A lone aspartate sits among the lysines, arginines and small nonpolar residues of a patch on RsmD, the 16S rRNA (guanine(966)-N(2))-methyltransferase. This patch, part helix and part loop, is the target of a 67-residue minibinder.

Target sequence: MRIIAGRWRGRALIAPPGDATRPTADRTREALFSMLTSRVGSFEDLRVADIFAGTGALGLEALSRGAGHCTFVERDRNALAALKANIDKLGAIGTDIRAQAAEGFAGGPFDIVFMDPPYGSSLGQKVLPRLALETGAWVSIETAFTEDVEVPGFDTDAVRTHGKAKVTLLRRQ

Starting binder: QPELNFLEPNIAVAWLDDPNFVILFTMDDDGEVTYKAYTAEDEELTEEQKKEIEELAEEFRKAKEEQ

Modelled complex:
């Protein structure tokens, strides 16, 4: 797994053993950031949240492309160790790690929110209303390809499927 | 047994258990190997783990000498 673009382009990210291996994860991340770039133009000064952050691949990609700040929410011990190592290895600044369950997280404001919850859990839809989001904020939720995401107060901007993964891009009304 | 996994020619990683750590090894241009240890909480490396880290660091240095 490697950063795709920006100041850390090509840098490898640390992942837990056995975690590594959704073949579509790189394609999903590429597609998501292509869509976001088209819509925001520039990541400069944007405030980002990476909820269910894992190793931080989504939040770190946004920071690499110029985002001003990223809050990472993650509770898994191995994921947190990898996330901390990745942030330090890249020399990333403008980061805040919240070692906690996403269900209890309330924060913001954010311009872009990434959520990659356990498939079938619907936790993204549960967490999203608790966040402080202004009109026009972007939200990405990854689910299994069989799930549909609709959230009151958000417009569905795009839906993309890559293998068994579906990414729904939402925009705060 | 923990194993080295190479991320870059001069950067390797190992995962340790009980307690869980990720160990990030870096080799400088002089062949000196240093490491940093990361964990989710405020846990300390055990003496066994410190010994494992020293063995892995030596393994890293030897692997580069053979290239």
């Amino acid at each position: 797994m490697r950063i795709i673009a920006g100041r850390w382009r090509g840098r490898a990210l640390i992942a837990p053993p056995g975690d590594a291996t959704r073949p579509t994860a790189d394609r999903t991340r590429e597609a998501l950031f292509s869509m976001l770039t088209s819509r925001v133009g520039s990541f400069e000064d944007l405030r980002v949240a990476d909820i269910f952050a894992g190793t931080g691949a989504l939040g770190l990609e946004a920071l690499s492309r110029g985002a001003g700040h990223c809050t990472f929410v993650e509770r898994d011990r191995n994921a947190l160790a990898a996330l901390k190592a990745n942030i330090d290895k890249l020399g990333a600044i403008g980061t805040d790690i919240r070692a906690q369950a996403a269900e209890g997280f309330a924060g913001g404001p954010f311009d872009i929110v990434f959520m990659d919850p356990p498939y079938g859990s619907s936790l993204g839809q549960k967490v999203l209303p608790r966040l402080a989001l202004e009109t026009g904020a972007w939200v990405s939720i990854e689910t299994a390809f069989t799930e549909d995401v609709e959230v009151p107060g958000f417009d569905t901007d795009a839906v993309r499927t890559h293998g068994k993964a579906k990414v729904t891009l939402l925009r705060r009304q | 047994q923990p194993e080295l996994n190479f991320l870059e020619p001069n950067i390797a990683v190992a995962w340790l258990d009980d307690p869980n750590f990720v160990i990030l090894f870096t080799m400088d241009d002089d062949g000196e190997v240093t490491y940093k240890a990361y964990t989710a909480e405020d846990e300390e490396l055990t003496e066994e783990q410190k010994k494992e880290i020293e063995e892995l660091a030596e393994e890293f240095r030897k692997a580069k000498e053979e290239q």

All structures and binding changes here come from a model's assessment of each variant, so they are computed rather than measured.

The binder starts with its strands laid across the site. Its L7, V13 and W15 cover the target loop from A12 to P17, while its K36 and Y38 meet that aspartate, D88, on the helix. Each candidate is made from the best design so far, the incumbent.

What does P19->G do to affinity for the target?

Result: It raises predicted affinity. The binder's loop proline has no steady contact, and glycine only grazes target N78. Elsewhere, binder E8 trades its salt bridge with target R2 for bridges to R11 and K89, binder I11 settles against K89, and binder N20 loses its hydrogen bond to N78. A more flexible loop may let the binder reseat itself. This candidate becomes the incumbent.

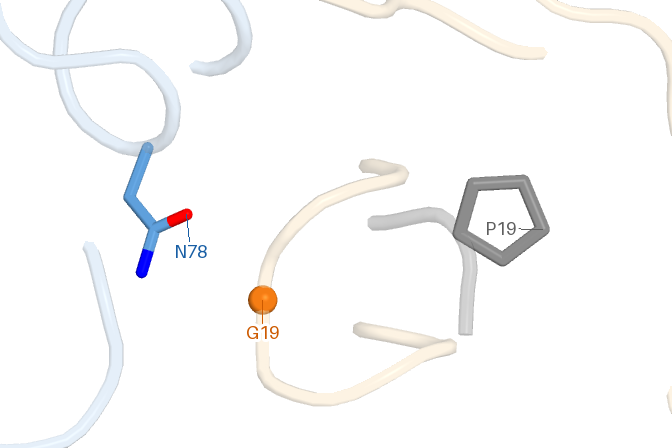
P19->G near target N78, with the old binder laid onto the new pose, the old side chain gray, the new residue orange and the target blue. Throughout, dashed lines are the polar contacts of just the one model drawn; a bond that most other predictions lack is treated as absent in the text.

Compare the Y38->N, E43->D candidate with the incumbent: which binds more tightly?

Result: The incumbent, by a wide predicted margin. Binder Y38 lies against target K84, A85 and D88 and hydrogen-bonds to D88, while binder E43 pairs with target R77. The candidate cannot be placed with confidence. Both replacements are shorter and may fall short of their partners, but neither can be blamed alone.

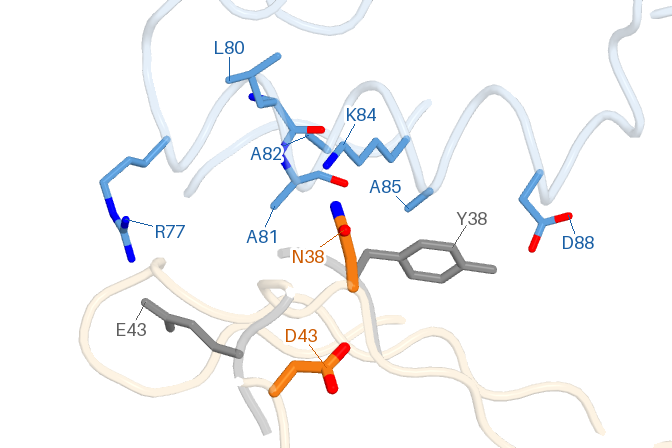
Y38->N and E43->D laid onto the earlier pose, beside target R77, K84, A85 and D88.

Should N20->R with T39->S be avoided?

Result: No, the pair boosts predicted binding. Binder N20 hydrogen-bonds to target R77, whereas the arginine rests against it despite their like charges. Serine keeps position 39's backbone hydrogen bond to target K84. Binder D42 gains a salt bridge to K84, and binder E43 loses its bridge to R77. These mixed changes do not clearly explain the gain. Both swaps carry forward.

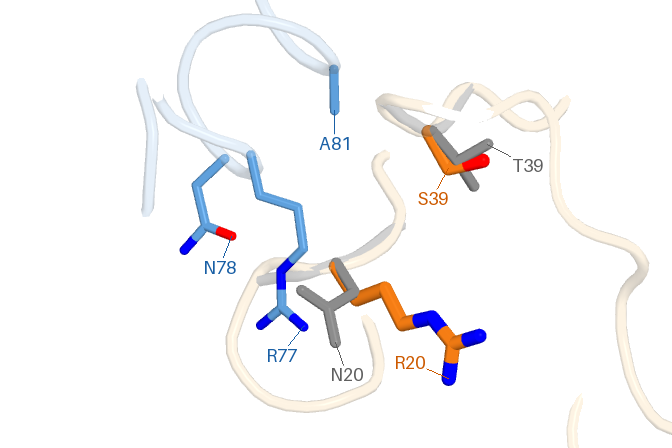
N20->R and T39->S with target R77, N78 and A81.

Might a candidate with V13->Y and W15->Y bind more poorly?

Result: No, similar binding is expected. Binder position 13 still leans on target I14. Tyrosine at 15 keeps tryptophan's hydrogen bond to the target's A15 backbone and its packing along A15 to P17, though it loses I14 and A82. One hydrogen-bonding aromatic seems able to replace another. The incumbent stays.

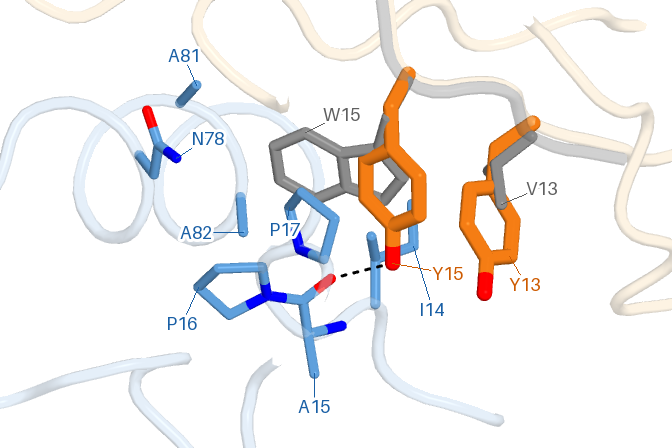
V13->Y and W15->Y beside target I14, A15, P16 and P17.

With W15->V and K36->Y, is binding tightened or loosened?

Result: Greatly loosened, by the look of the prediction. Valine retains only target P17 from tryptophan's broad footprint, and tyrosine at 36 gives up the salt bridge to target D88 without finding a steady partner. Binder E8 also loses its hydrogen bond to the target's A12 backbone. Either swap could be responsible, and both are dropped.

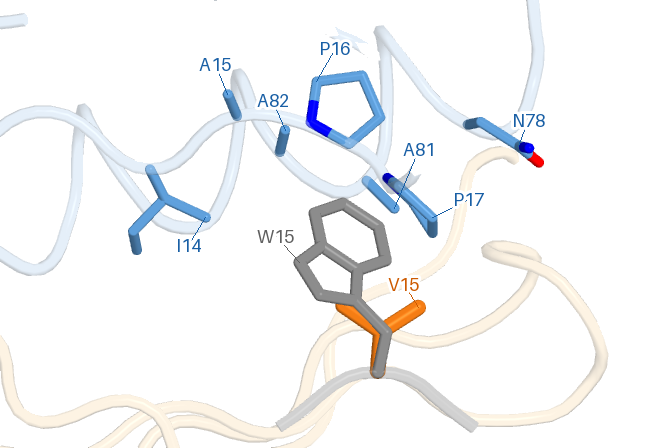
W15->V beside the target stretch from I14 to P17.

What does I11->E do to affinity?

Result: It sharply reduces predicted affinity. The binder's isoleucine, on the second strand, rests against target K89. Glutamate might seem a natural partner for lysine, but the binder shifts to a different pose in which E11 merely brushes target K84. The position may need nonpolar contact with the lysine's hydrocarbon stem. Isoleucine stays.

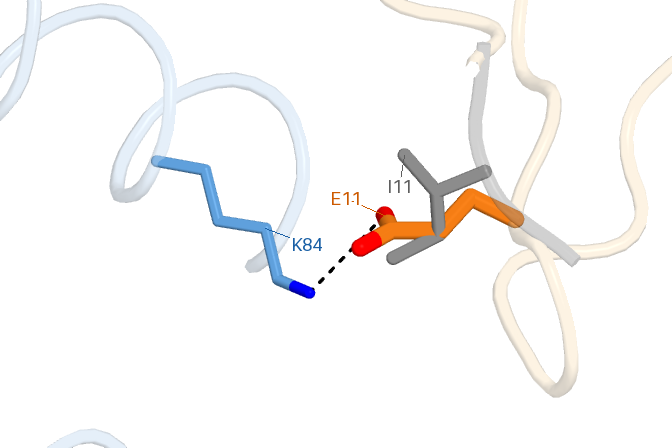
I11->E near target K84, with the old binder laid onto the new pose.

Which binds more tightly, the incumbent or a candidate with L7->I and D17->E?

Result: Neither; they are predicted to be equivalent. Isoleucine on the binder's first strand covers target A12, I14 and K89 just as leucine does, and either acid at loop position 17 only skims target R77. Chemistry and contacts are conserved, and neither swap is kept.

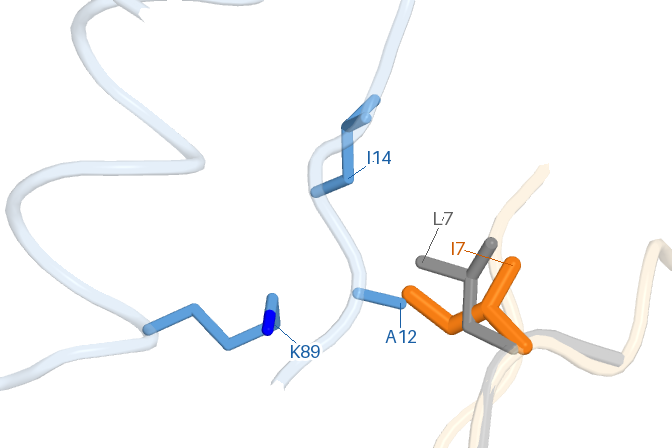
L7->I with target A12, I14 and K89.

Should R20->E be avoided?

Result: Not necessarily; it is modelled as neutral. Glutamate turns the like-charge encounter with target R77 into a salt bridge, and binder E41 and E43 also pair with R77. Exposed salt bridges often repay little more than the cost of shedding water, which may be why nothing is gained. The incumbent keeps R20.

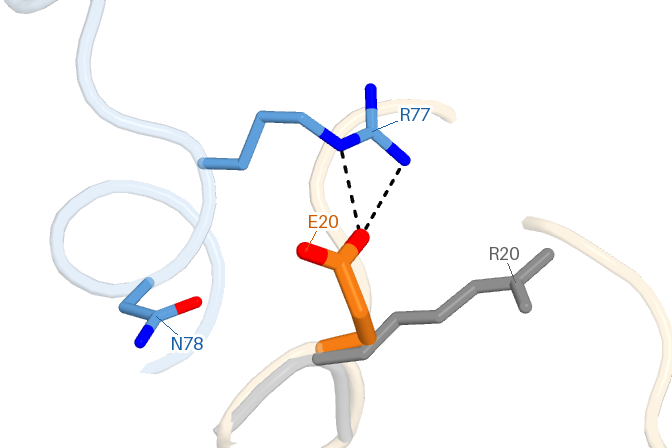
R20->E beside target R77 and N78.

Might the E55->R candidate bind more poorly?

Result: No, predicted binding is similar. Position 55 lies on the binder's helix, where neither residue makes lasting contact with the target, so the charge reversal is probably too remote to matter. It is not adopted.

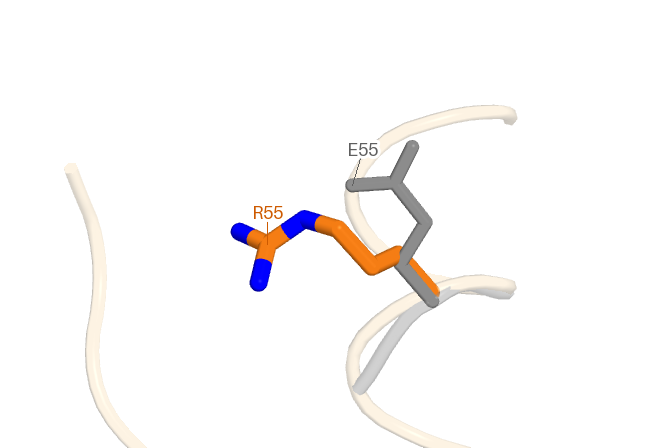
E55->R, with no target residue close enough to draw.

Do L7->F and W15->Y together tighten or loosen binding?

Result: Seemingly neither, as modelled. Phenylalanine holds target A12 and I14 but loses K89. Tyrosine again hydrogen-bonds to the target's A15 backbone and here lies against I14, A15 and P17. Binder E8 loses its hydrogen bond to target A12, while binder Y38 picks up target A81. The target loop apparently remains well enough covered, and the incumbent stands.

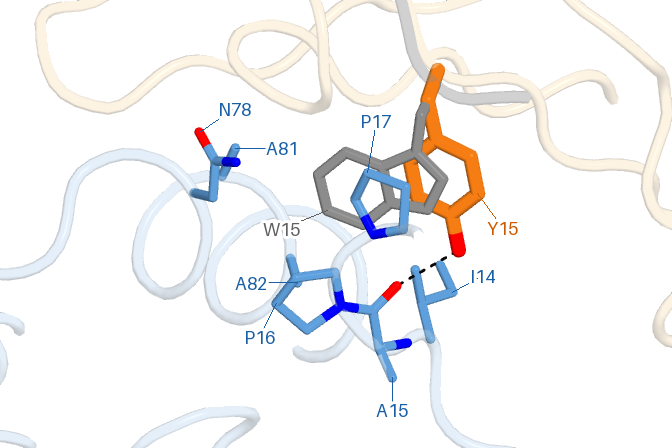
W15->Y with target I14 to P17, N78, A81 and A82.

How does D18->G affect affinity?

Result: It leaves predicted affinity about the same. This binder loop residue makes a backbone hydrogen bond to target N78, which glycine preserves, so the acidic side chain looks dispensable. Binder R20 stops resting on target R77 at no evident cost. The swap is not kept.

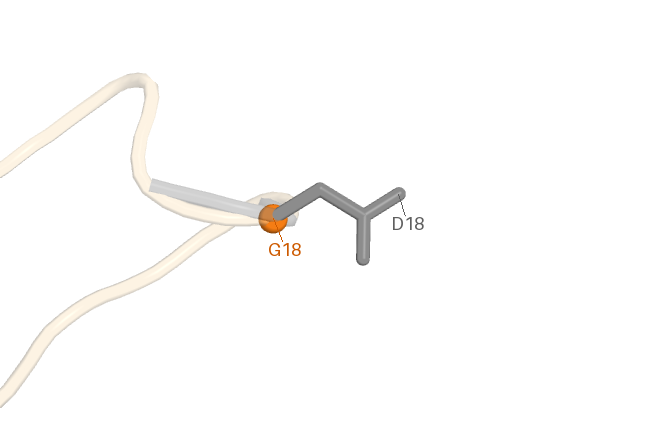
D18->G, with no target residue near enough to be shown.

Set the S39->T candidate beside the incumbent: which binds more tightly?

Result: Neither, according to the prediction. The backbone hydrogen bond to target K84 survives, although binder D42 loses its bridge to K84 and binder W15 slips off target P16 and A82. Since undoing T39->S changes little, N20->R probably supplied the earlier gain. Glutamate does as well at 20, so length may matter more there than charge. S39 stays.

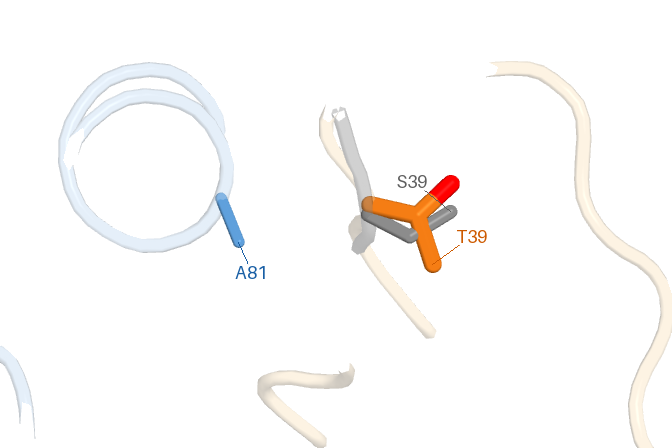
S39->T with target A81.

Is W15->L a swap to avoid?

Result: Not necessarily; its computed effect is neutral. Leucine touches only target P17 and loses the hydrogen bond to A15, while binder R20 gains a backbone hydrogen bond to target N78. Valine had the same reduced footprint, which casts suspicion on K36->Y in that earlier pair, though valine itself was never tested alone. The incumbent keeps W15.

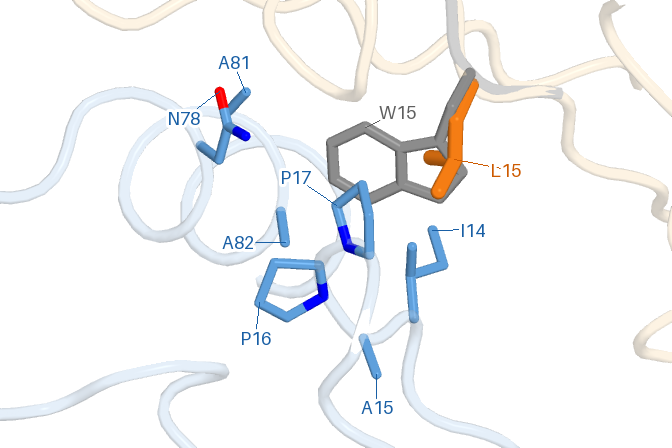
W15->L beside target I14, A15, P16 and P17.

Might the I11->Y candidate bind more poorly?

Result: Yes, far poorer binding is expected. Where isoleucine fits against target K89, tyrosine leaves the binder without a reliable placement. Taken with I11->E, this suggests that the position suits a compact nonpolar side chain and tolerates charge or bulk badly. The swap is discarded.

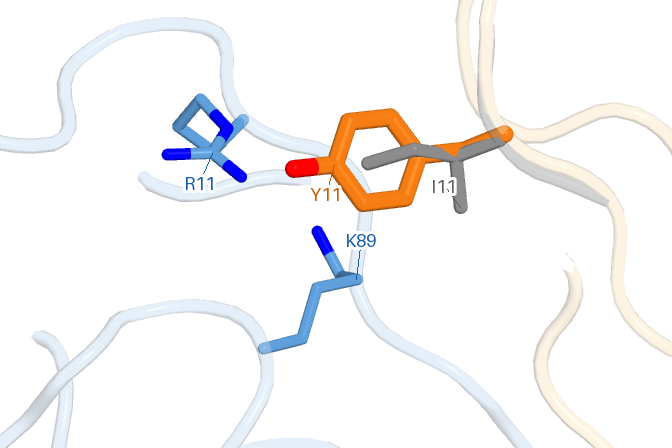
I11->Y laid onto the earlier pose, near target R11 and K89.

With Y38->W and D42->L, is binding tightened or loosened?

Result: Loosened a great deal, the prediction suggests. Tryptophan still covers target K84, A85 and D88 but lacks tyrosine's hydrogen bond to D88, and leucine forfeits the loop's salt bridge to K84. Binder E8 also stops packing against target R11, and binder D18 loses its bond to target N78. The D42 bridge vanished harmlessly with S39->T, hinting that Y38->W matters more, but neither swap is isolated. Both are dropped.

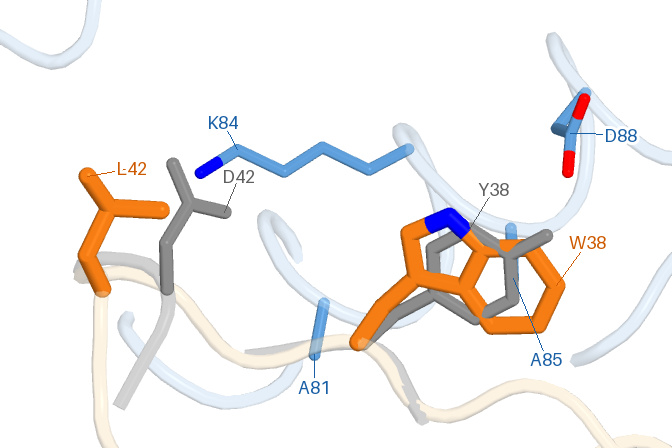
Y38->W and D42->L with target A81, K84, A85 and D88.

What do V22->L and S39->A do to affinity?

Result: They cut predicted affinity steeply. Leucine on the binder's third strand meets target I14, A81 and A85, as valine does, and alanine keeps the backbone bond to target K84. Binder Y38 gains target A81, but binder D18 and D42 lose their links to target N78 and K84. The larger leucine may nudge the surfaces apart, though the contacts do not settle the cause. Neither swap is kept.

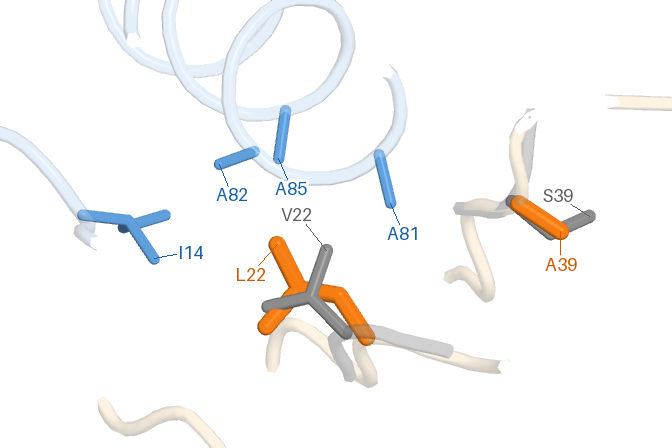
V22->L and S39->A with target I14, A81, A82 and A85.

Between the K36->R candidate and the incumbent, which binds more tightly?

Result: Neither; their modelled binding looks equivalent. Arginine on the binder's fourth strand forms the same salt bridge to target D88 as lysine, so either positive side chain appears to serve. K36 stays.

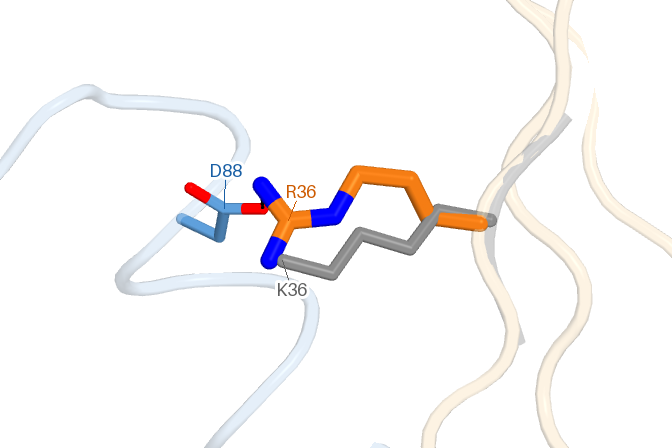
K36->R beside target D88.

The best design overall carries P19->G, N20->R and T39->S. It is predicted to bind better than the starting design, and its interface is modelled with confidence.

Final binder: QPELNFLEPNIAVAWLDDGRFVILFTMDDDGEVTYKAYSAEDEELTEEQKKEIEELAEEFRKAKEEQ

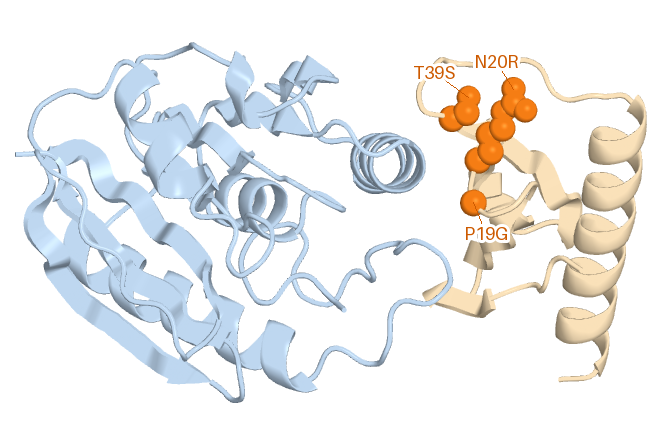
The final complex, with the target pale blue, the binder pale orange and the side chains that differ from the start as orange spheres.

So what does this target want? Along its helix, the predictions favor a compact nonpolar residue at binder position 11 against target K89. They also favor keeping binder V22 against target I14, A81 and A85, binder Y38 hydrogen-bonded to target D88, and lysine or arginine at 36 paired with the same aspartate, although the losses at these positions all come from paired swaps.

Over the target's loop the predictions are more permissive, accepting leucine, isoleucine or phenylalanine at binder position 7 and tryptophan, tyrosine or leucine at 15, while binder E8 bridges to target R11 and K89. Near target R77 and N78, they favor glycine at binder position 19 and a long side chain of either charge at 20.

They argue against glutamate or tyrosine at binder position 11, against combinations that strip target D88 of a polar partner, and against pairing V22->L with S39->A. Extra salt bridges to target R77 bring no predicted gain.